Researcher: The target is TorS, the TMAO reductase system sensor from Cognatishimia, possibly just one domain of it.

Target sequence: MLDHQKINQLRNDLGAEGFAEIVDIFYEEVEEVFGRIQNDGASGTDMHFLKGSGANVGFAAFSKTCQIAEHSLNEGAQADLDAVRSSFYQSKQAFVAEFLEDQS

Starting nanobody, numbered sequentially: QVQLQESGGGLVQAGGSLRLSCAASGTISGANLMGWYRQAPGKERELVAGIFSRGSLNYADSVKSRFTISRDNAKNTVYLQMNSLKPEDTAVYYCAALNILDPAYDYWGQGTQVTVSS

Predicted complex (target, then binder):
């Protein structure tokens, strides 16, 4: 689901507040794409963007799902956009559980 | 193409101060972190002080309260005020404008040497 090594490295490199800000930006960028593709449909370029950003913050399963969708769209097939959305929110839930819940 | 130019490095005695400047030659778009990294011999490059695009600041624990980062957006310039310098601060200091989500748009300066003698 998540690339723990990548996430821990980013948090150490950026500090807690900086890392949290980057994750918030990532969430907002994903939601902006989701809103646009709901209205206008998805492109391979959209999935390429989501794939790259997801990989860079350690959302490994989300990035892979976006890669599959990118491939389908570049071949002129339909992509499973419900799977893309589902993998994002599952990854976000896993991230909260694994990295944010222990605040004591 | 944007270039970052550092200035203000040099040799200083322990307890002294230096002010680093980083001027950008053009518009930096897409960066979500601007700041200063340093690399001492045999160590990994580390973020010393950073200004994130939404206002968060980060300082390495080793420089907290001694270093202050600031930015002048009108001049496309970022500053690092370094007070109470220690020999452990000796390193090459790099200015950076980074997009953490898409590193293809990262910009790095060439580095400036800071040497703190005891």
């Amino acid at each position: 689901m998540l690339d723990h090594q990548k996430i821990n490295q980013l948090r150490n490199d950026l500090g807690a507040e900086g890392f949290a800000e980057i994750v918030d930006i990532f969430y907002e960028e994903v939601e902006e794409v989701f809103g646009r593709i709901q209205n206008d449909g998805a492109s391979g370029t959209d999935m390429h963007f989501l794939k790259g950003s997801g990989a860079n913050v350690g959302f490994a399963a989300f990035s892979k799902t976006c890669q599959i969708a990118e491939h389908s769209l570049n071949e002129g097939a339909q992509a499973d956009l419900d799977a893309v959305r589902s993998s994002f929110y599952q990854s976000k839930q896993a991230f909260v559980a694994e990295f944010l819940e222990d605040q004591s | 193409q944007v270039q970052l130019q550092e200035s203000g490095g040099g040799l200083v005695q322990a307890g002294g101060s230096l002010r680093l400047s980083c001027a950008a030659s053009g518009t930096i778009s897409g960066a979500n972190l601007m700041g200063w990294y340093r690399q001492a011999p045999g160590k990994e490059r580390e973020l010393v002080a950073g200004i994130f695009s939404r206002g968060s600041l980060n300082y390495a624990d080793s420089v907290k309260s001694r270093f202050t980062i600031s930015r002048d957006n009108a001049k496309n310039t970022v500053y690092l005020q370094m007070n109470s310098l220690k020999p452990e601060d000796t390193a090459v200091y790099y200015c950076a404008a980074l997009n953490i989500l898409d590193p293809a748009y990262d910009y790095w300066g060439q580095g400036t040497q800071v040497t703190v003698s005891s």

Modeller: All structures and binding outcomes here are computed predictions, not measurements.

Researcher: What does p.Phe52Pro + p.Asn58Ser + p.Leu101Arg + p.Pro103Val do to predicted affinity?

Modeller: It lowers it sharply, leaving no reliable pose. In the parent, the best design so far, CDR2's Phe52 lies against target Leu14, Gly18, Glu21 and Ile22, while CDR3's Leu101 meets target Ile22, Ile25 and Phe26. Removing the ring and putting charge on that greasy patch could both hurt.

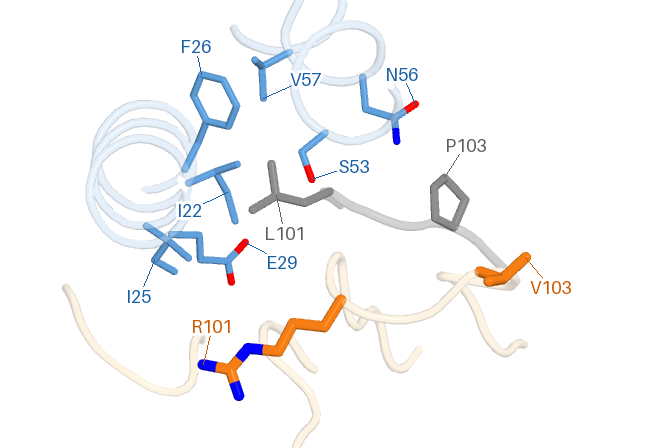
Binder p.Leu101Arg + p.Pro103Val overlaid on the parent's pose near target Ile25, Phe26 and Asn56, with old side chains gray, new ones orange and target residues blue. These views use one predicted model apiece and draw its polar contacts as dashes; the description keeps to bonds found in a majority of the models.

Researcher: Does p.Leu57Glu + p.Asn58Met + p.Ile100Leu + p.Leu101Thr retain, exceed or fall short of the parent's binding?

Modeller: It falls short in the prediction, and the pose shifts. Binder position 58 loses its hydrogen bond to target Leu14's backbone. Leu100 takes over much of Leu101's role, contacting target Ile22, Phe26 and Asn56, while Thr101 moves to target Phe49. New polar contacts elsewhere apparently fail to compensate.

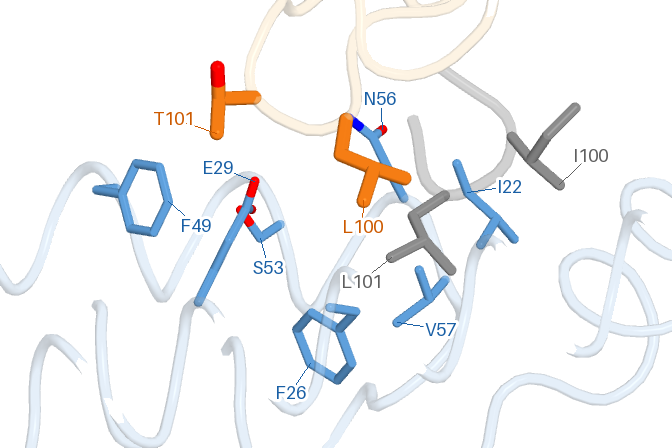
Binder p.Ile100Leu + p.Leu101Thr near target Ile22, Phe26 and Phe49, with the parent overlaid on the new pose.

Researcher: Should I expect p.Phe52Tyr + p.Ile100Trp to leave binding intact, or change it?

Modeller: Expect a large change for the worse, with no dependable placement. The parent's Phe52 and Ile100 both rest on target Leu14 and Ile22. An added hydroxyl and a bulky indole may overcrowd that shared surface.

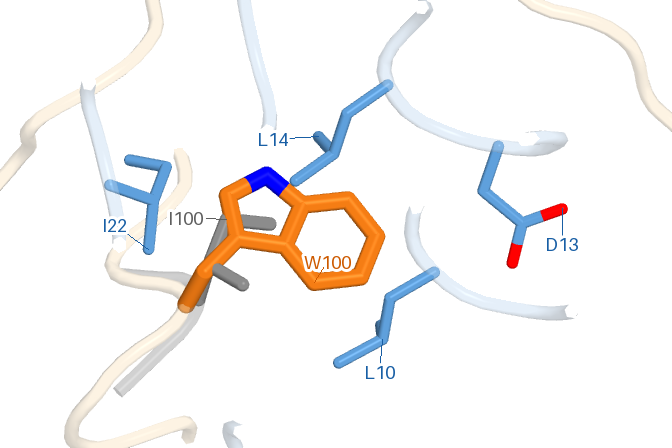
Binder p.Ile100Trp beside target Leu10, Leu14 and Ile22.

Researcher: Does p.Phe52Glu + p.Ser56Thr + p.Leu57Pro + p.Ile100Tyr strengthen binding?

Modeller: No, predicted binding gets much weaker, and the docking is uncertain. The binder trades Phe52's nonpolar ring for an acid near target Glu21, inviting repulsion. Proline may also distort CDR2, though no single substitution can be blamed.

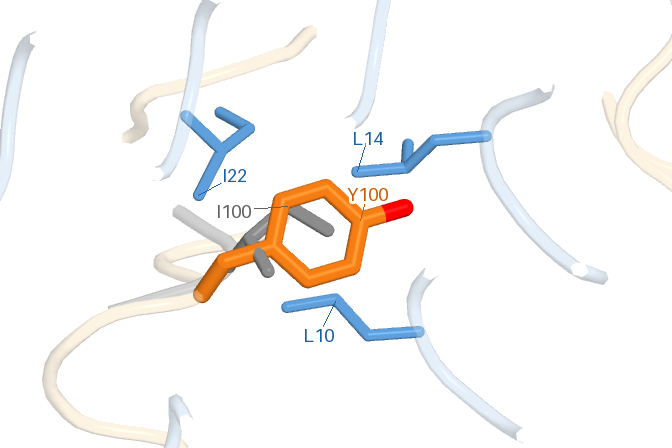
Binder p.Ile100Tyr near target Leu10, Leu14 and Ile22.

Researcher: Does binding rise after p.Gly55Phe + p.Ser56Gly?

Modeller: No, it is predicted to fall steeply, with no trustworthy pose. Binder Ser56 hydrogen-bonds to target Glu21 through both backbone and side chain, and glycine lacks the hydroxyl. Gly55 only grazes Glu21, but may permit a turn that phenylalanine strains.

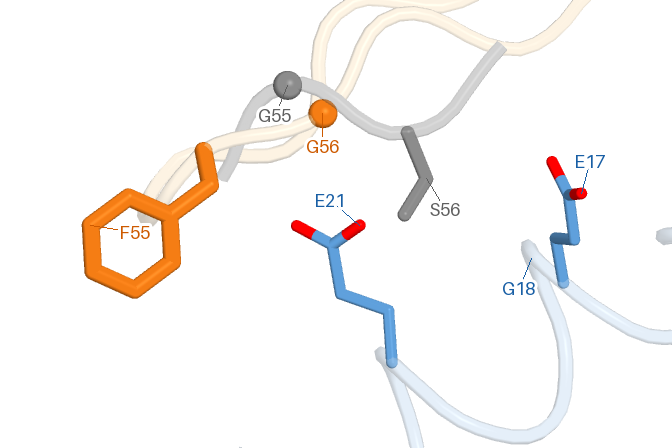
Binder p.Gly55Phe + p.Ser56Gly beside target Glu17, Gly18 and Glu21.

Researcher: What does p.Phe52Ile + p.Ser53Asp + p.Gly55Lys + p.Asp102Tyr do to affinity?

Modeller: It greatly lowers predicted affinity, and no convincing complex emerges. Binder Ser53's backbone bonds to target Glu21, so aspartate would bring like charges together. Losing the binder's Phe52 ring and flexible Gly55 may add to the cost.

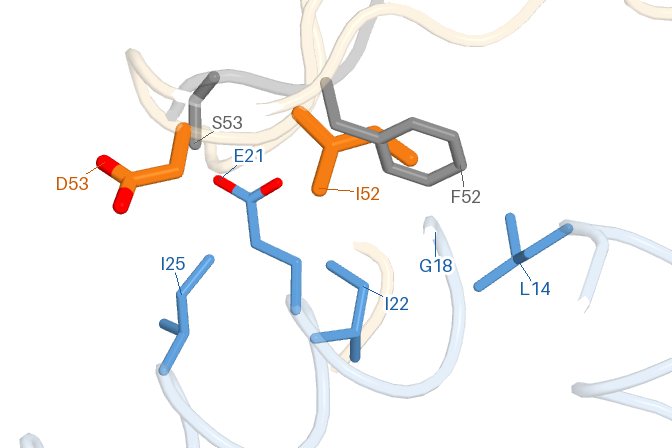
Binder p.Phe52Ile + p.Ser53Asp near target Leu14, Glu21 and Ile22.

Researcher: How does p.Gly55Tyr + p.Leu101Phe compare with the parent?

Modeller: Its computed binding falls far short, without a settled pose. Phenylalanine keeps binder position 101 hydrophobic but may fit poorly against target Ile22, Ile25 and Phe26. Alternatively, replacing binder Gly55 could account for the loss.

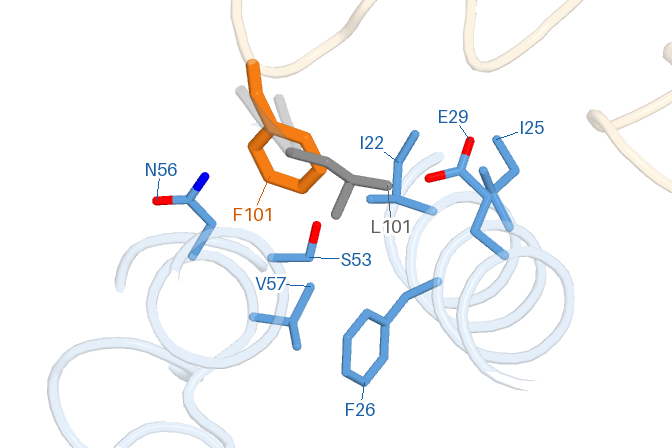
Binder p.Leu101Phe among target Ile22, Ile25 and Phe26.

Researcher: Should I expect p.Ser56Thr + p.Leu101Ile to change binding?

Modeller: Yes, the prediction is far better, and this becomes the parent. Binder Thr56 keeps both hydrogen bonds to target Glu21 and now packs against Gly18 alongside Glu17. Binder Ile101 keeps leucine's hydrophobic contacts and backbone bond to target Asn56, and adds target Ser53. Both residues branch at the beta carbon, which may tighten the fit while preserving the chemistry, but their contributions cannot be separated.

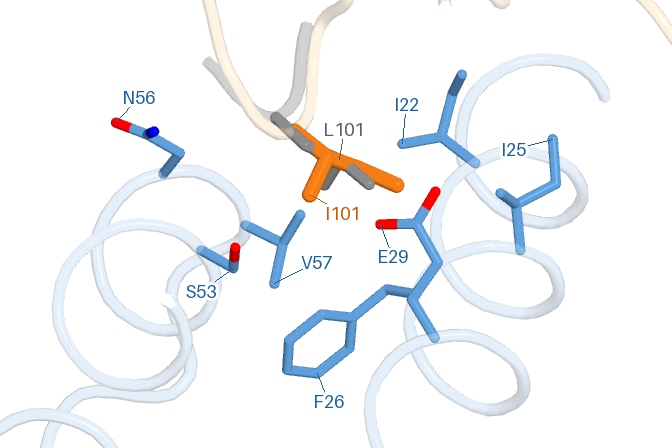
Binder p.Leu101Ile with target Ile22, Ile25, Phe26, Ser53 and Asn56.

Researcher: Does p.Asn32Val + p.Ile101Leu strengthen binding?

Modeller: No, modelled binding gets much weaker. In CDR1, Val32 touches target Ile25 as well as Ile22, but binder Leu101 loses both, along with target Ser53. Binder Thr56 also loses its backbone bond to target Glu21. Valine may be competing for the surface that position 101 covered.

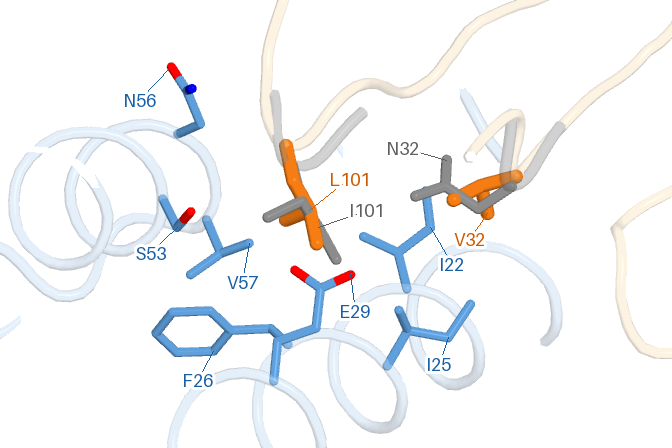
Binder p.Ile101Leu + p.Asn32Val near target Ile22, Ile25 and Phe26.

Researcher: Does binding rise after p.Ile28Thr + p.Pro103Ile?

Modeller: Yes, predicted binding rises, and both substitutions carry forward. Binder Pro103 only brushed target Asn56, whereas isoleucine sits against it. Binder position 28 has no consistent contact either way, so the added CDR3 packing is the likelier explanation.

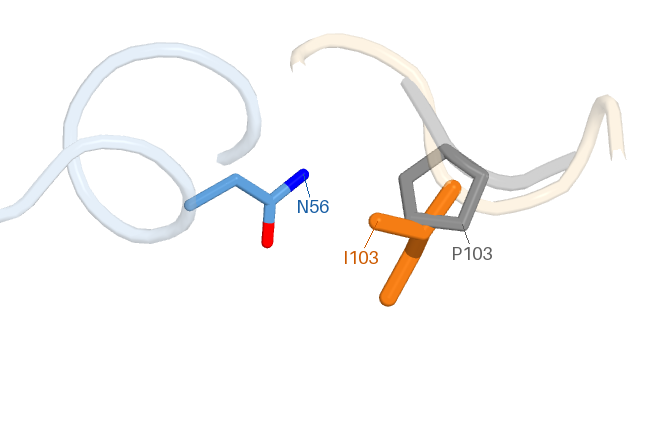
Binder p.Pro103Ile beside target Asn56.

Researcher: What does p.Met34Phe + p.Ala104Glu do to affinity?

Modeller: Nothing meaningful; predicted affinity holds steady, and the parent stays. Neither binder position engages the target persistently, before or after.

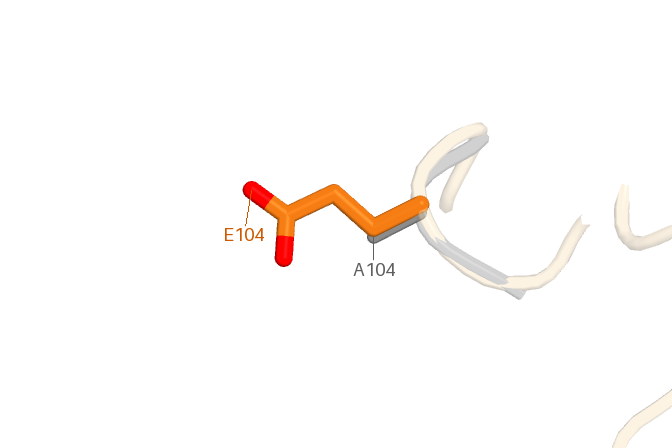
Binder p.Ala104Glu, with no target residue close enough to draw.

Researcher: Does p.Leu33Phe + p.Met34Phe + p.Leu98Arg + p.Ala104Glu retain, exceed or fall short of the parent's binding?

Modeller: It exceeds it in the prediction and becomes the parent. Binder Phe33 packs against target Leu14, which Leu33 scarcely reached, although framework Leu47 loses that contact. The substitutions at 34 and 104 were neutral as a pair, pointing to Phe33's larger nonpolar face. Binder Arg98 makes no lasting target contact but could help indirectly.

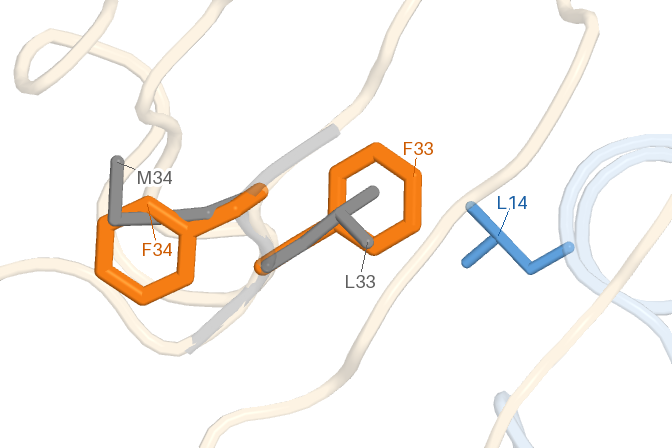
Binder p.Leu33Phe + p.Met34Phe with target Leu14.

Researcher: Should I expect p.Arg54His + p.Ile100Trp to leave binding intact?

Modeller: No, expect it to worsen greatly, with the pose in doubt. Binder Arg54 lies along target Glu21 and Ile25 and forms a salt bridge with Glu28. Histidine is shorter and mostly uncharged, so it probably cannot substitute. Tryptophan may also crowd binder position 100.

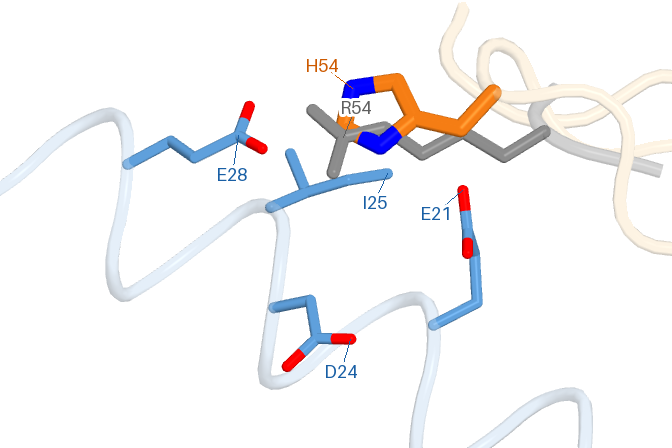
Binder p.Arg54His near target Glu21, Ile25 and Glu28.

Researcher: Does p.Thr56Ser + p.Arg98Leu + p.Ile101Leu + p.Ile103Pro strengthen binding?

Modeller: No, computed binding is much weaker, and no firm pose remains. These reversions remove the binder's Thr56, Ile101 and Ile103, which had added contacts with target Gly18, Ser53 and Asn56 respectively. That supports their collective value without isolating any, or ruling out Arg98.

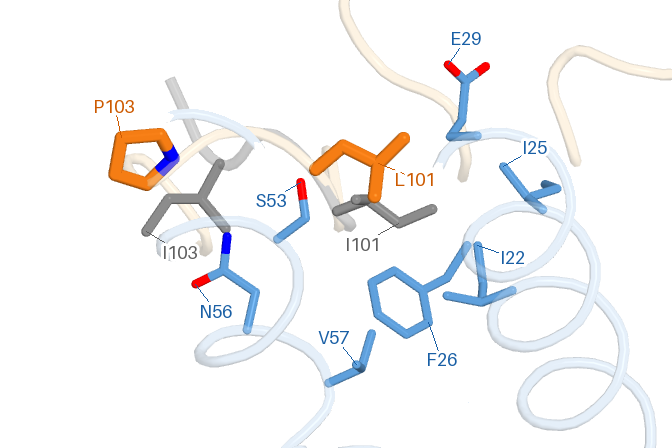
Binder p.Ile101Leu + p.Ile103Pro near target Phe26, Ser53 and Asn56.

Researcher: Does binding rise after p.Phe33Trp + p.Ile100Ser?

Modeller: No, it falls heavily in the prediction, and the placement is unreliable. Both binder positions cover target Leu14, and Ile100 also covers Ile22. Small, polar serine probably leaves that surface exposed, while tryptophan may be oversized.

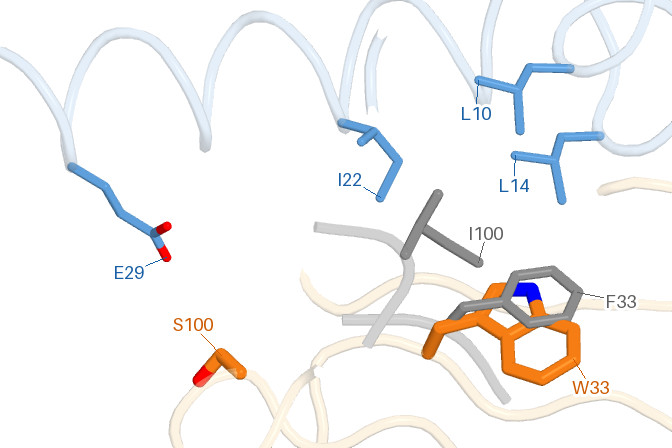
Binder p.Ile100Ser + p.Phe33Trp overlaid on the parent's pose near target Leu14 and Ile22.

Researcher: What does p.Phe52Asn + p.Arg54Tyr + p.Gly55Asn + p.Ile101Lys do to affinity?

Modeller: It lowers predicted affinity drastically, leaving no credible pose. The binder gives up its Phe52 ring, Gly55's flexibility and the charge that pairs with target Glu28. Lysine also brings charge toward target Ile25 and Phe26. Any of these could contribute.

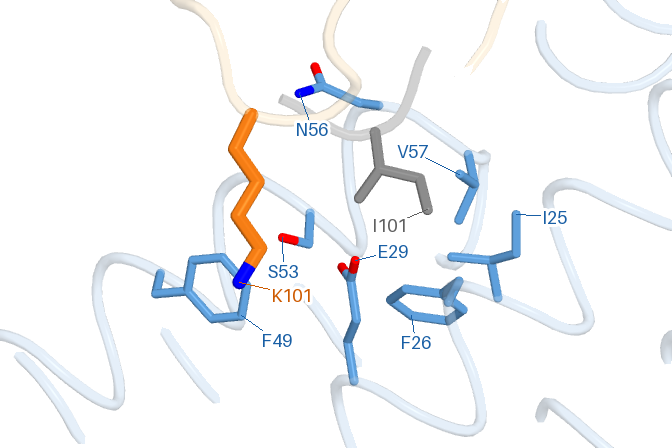
Binder p.Ile101Lys overlaid on the parent's pose near target Ile25, Phe26 and Asn56.

Researcher: Which design is best overall, and what does this target want?

Modeller: The best carries p.Ile28Thr + p.Leu33Phe + p.Met34Phe + p.Ser56Thr + p.Leu98Arg + p.Leu101Ile + p.Pro103Ile + p.Ala104Glu. It has a confidently modelled interface and is predicted to bind far better than the start.

Final sequence: QVQLQESGGGLVQAGGSLRLSCAASGTTSGANFFGWYRQAPGKERELVAGIFSRGTLNYADSVKSRFTISRDNAKNTVYLQMNSLKPEDTAVYYCAARNIIDIEYDYWGQGTQVTVSS

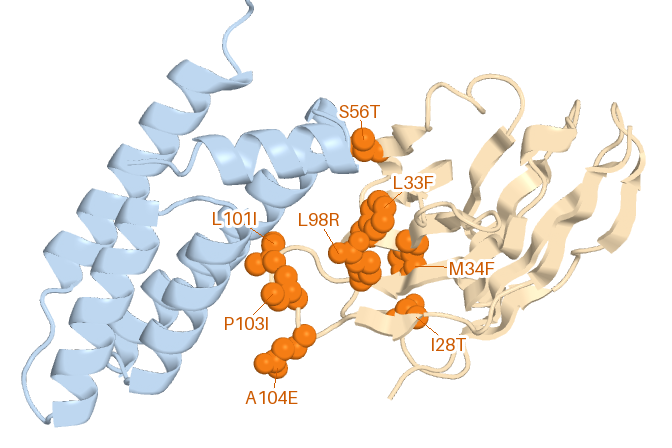
The final complex, with the target pale blue, the binder pale orange and side chains differing from the start as orange spheres.

The predictions favor close nonpolar coverage of the target's helical Leu14, Ile22, Ile25 and Phe26, supplied by binder Phe33, Phe52, Ile100 and Ile101, with Ile103 against target Asn56. They also favor polar partners alongside. Target Glu21 takes hydrogen bonds from the binder's backbone at 53, 54 and 56 and from Thr56's hydroxyl. Binder Arg54 pairs with target Glu28, and binder Asn58 bonds to target Leu14's backbone.

They disfavor replacing binder Phe52 or Gly55, large aromatics or serine at 100, positive charge at 101, and acids near target Glu21. Every trial combines substitutions, so these preferences for individual positions remain inferences.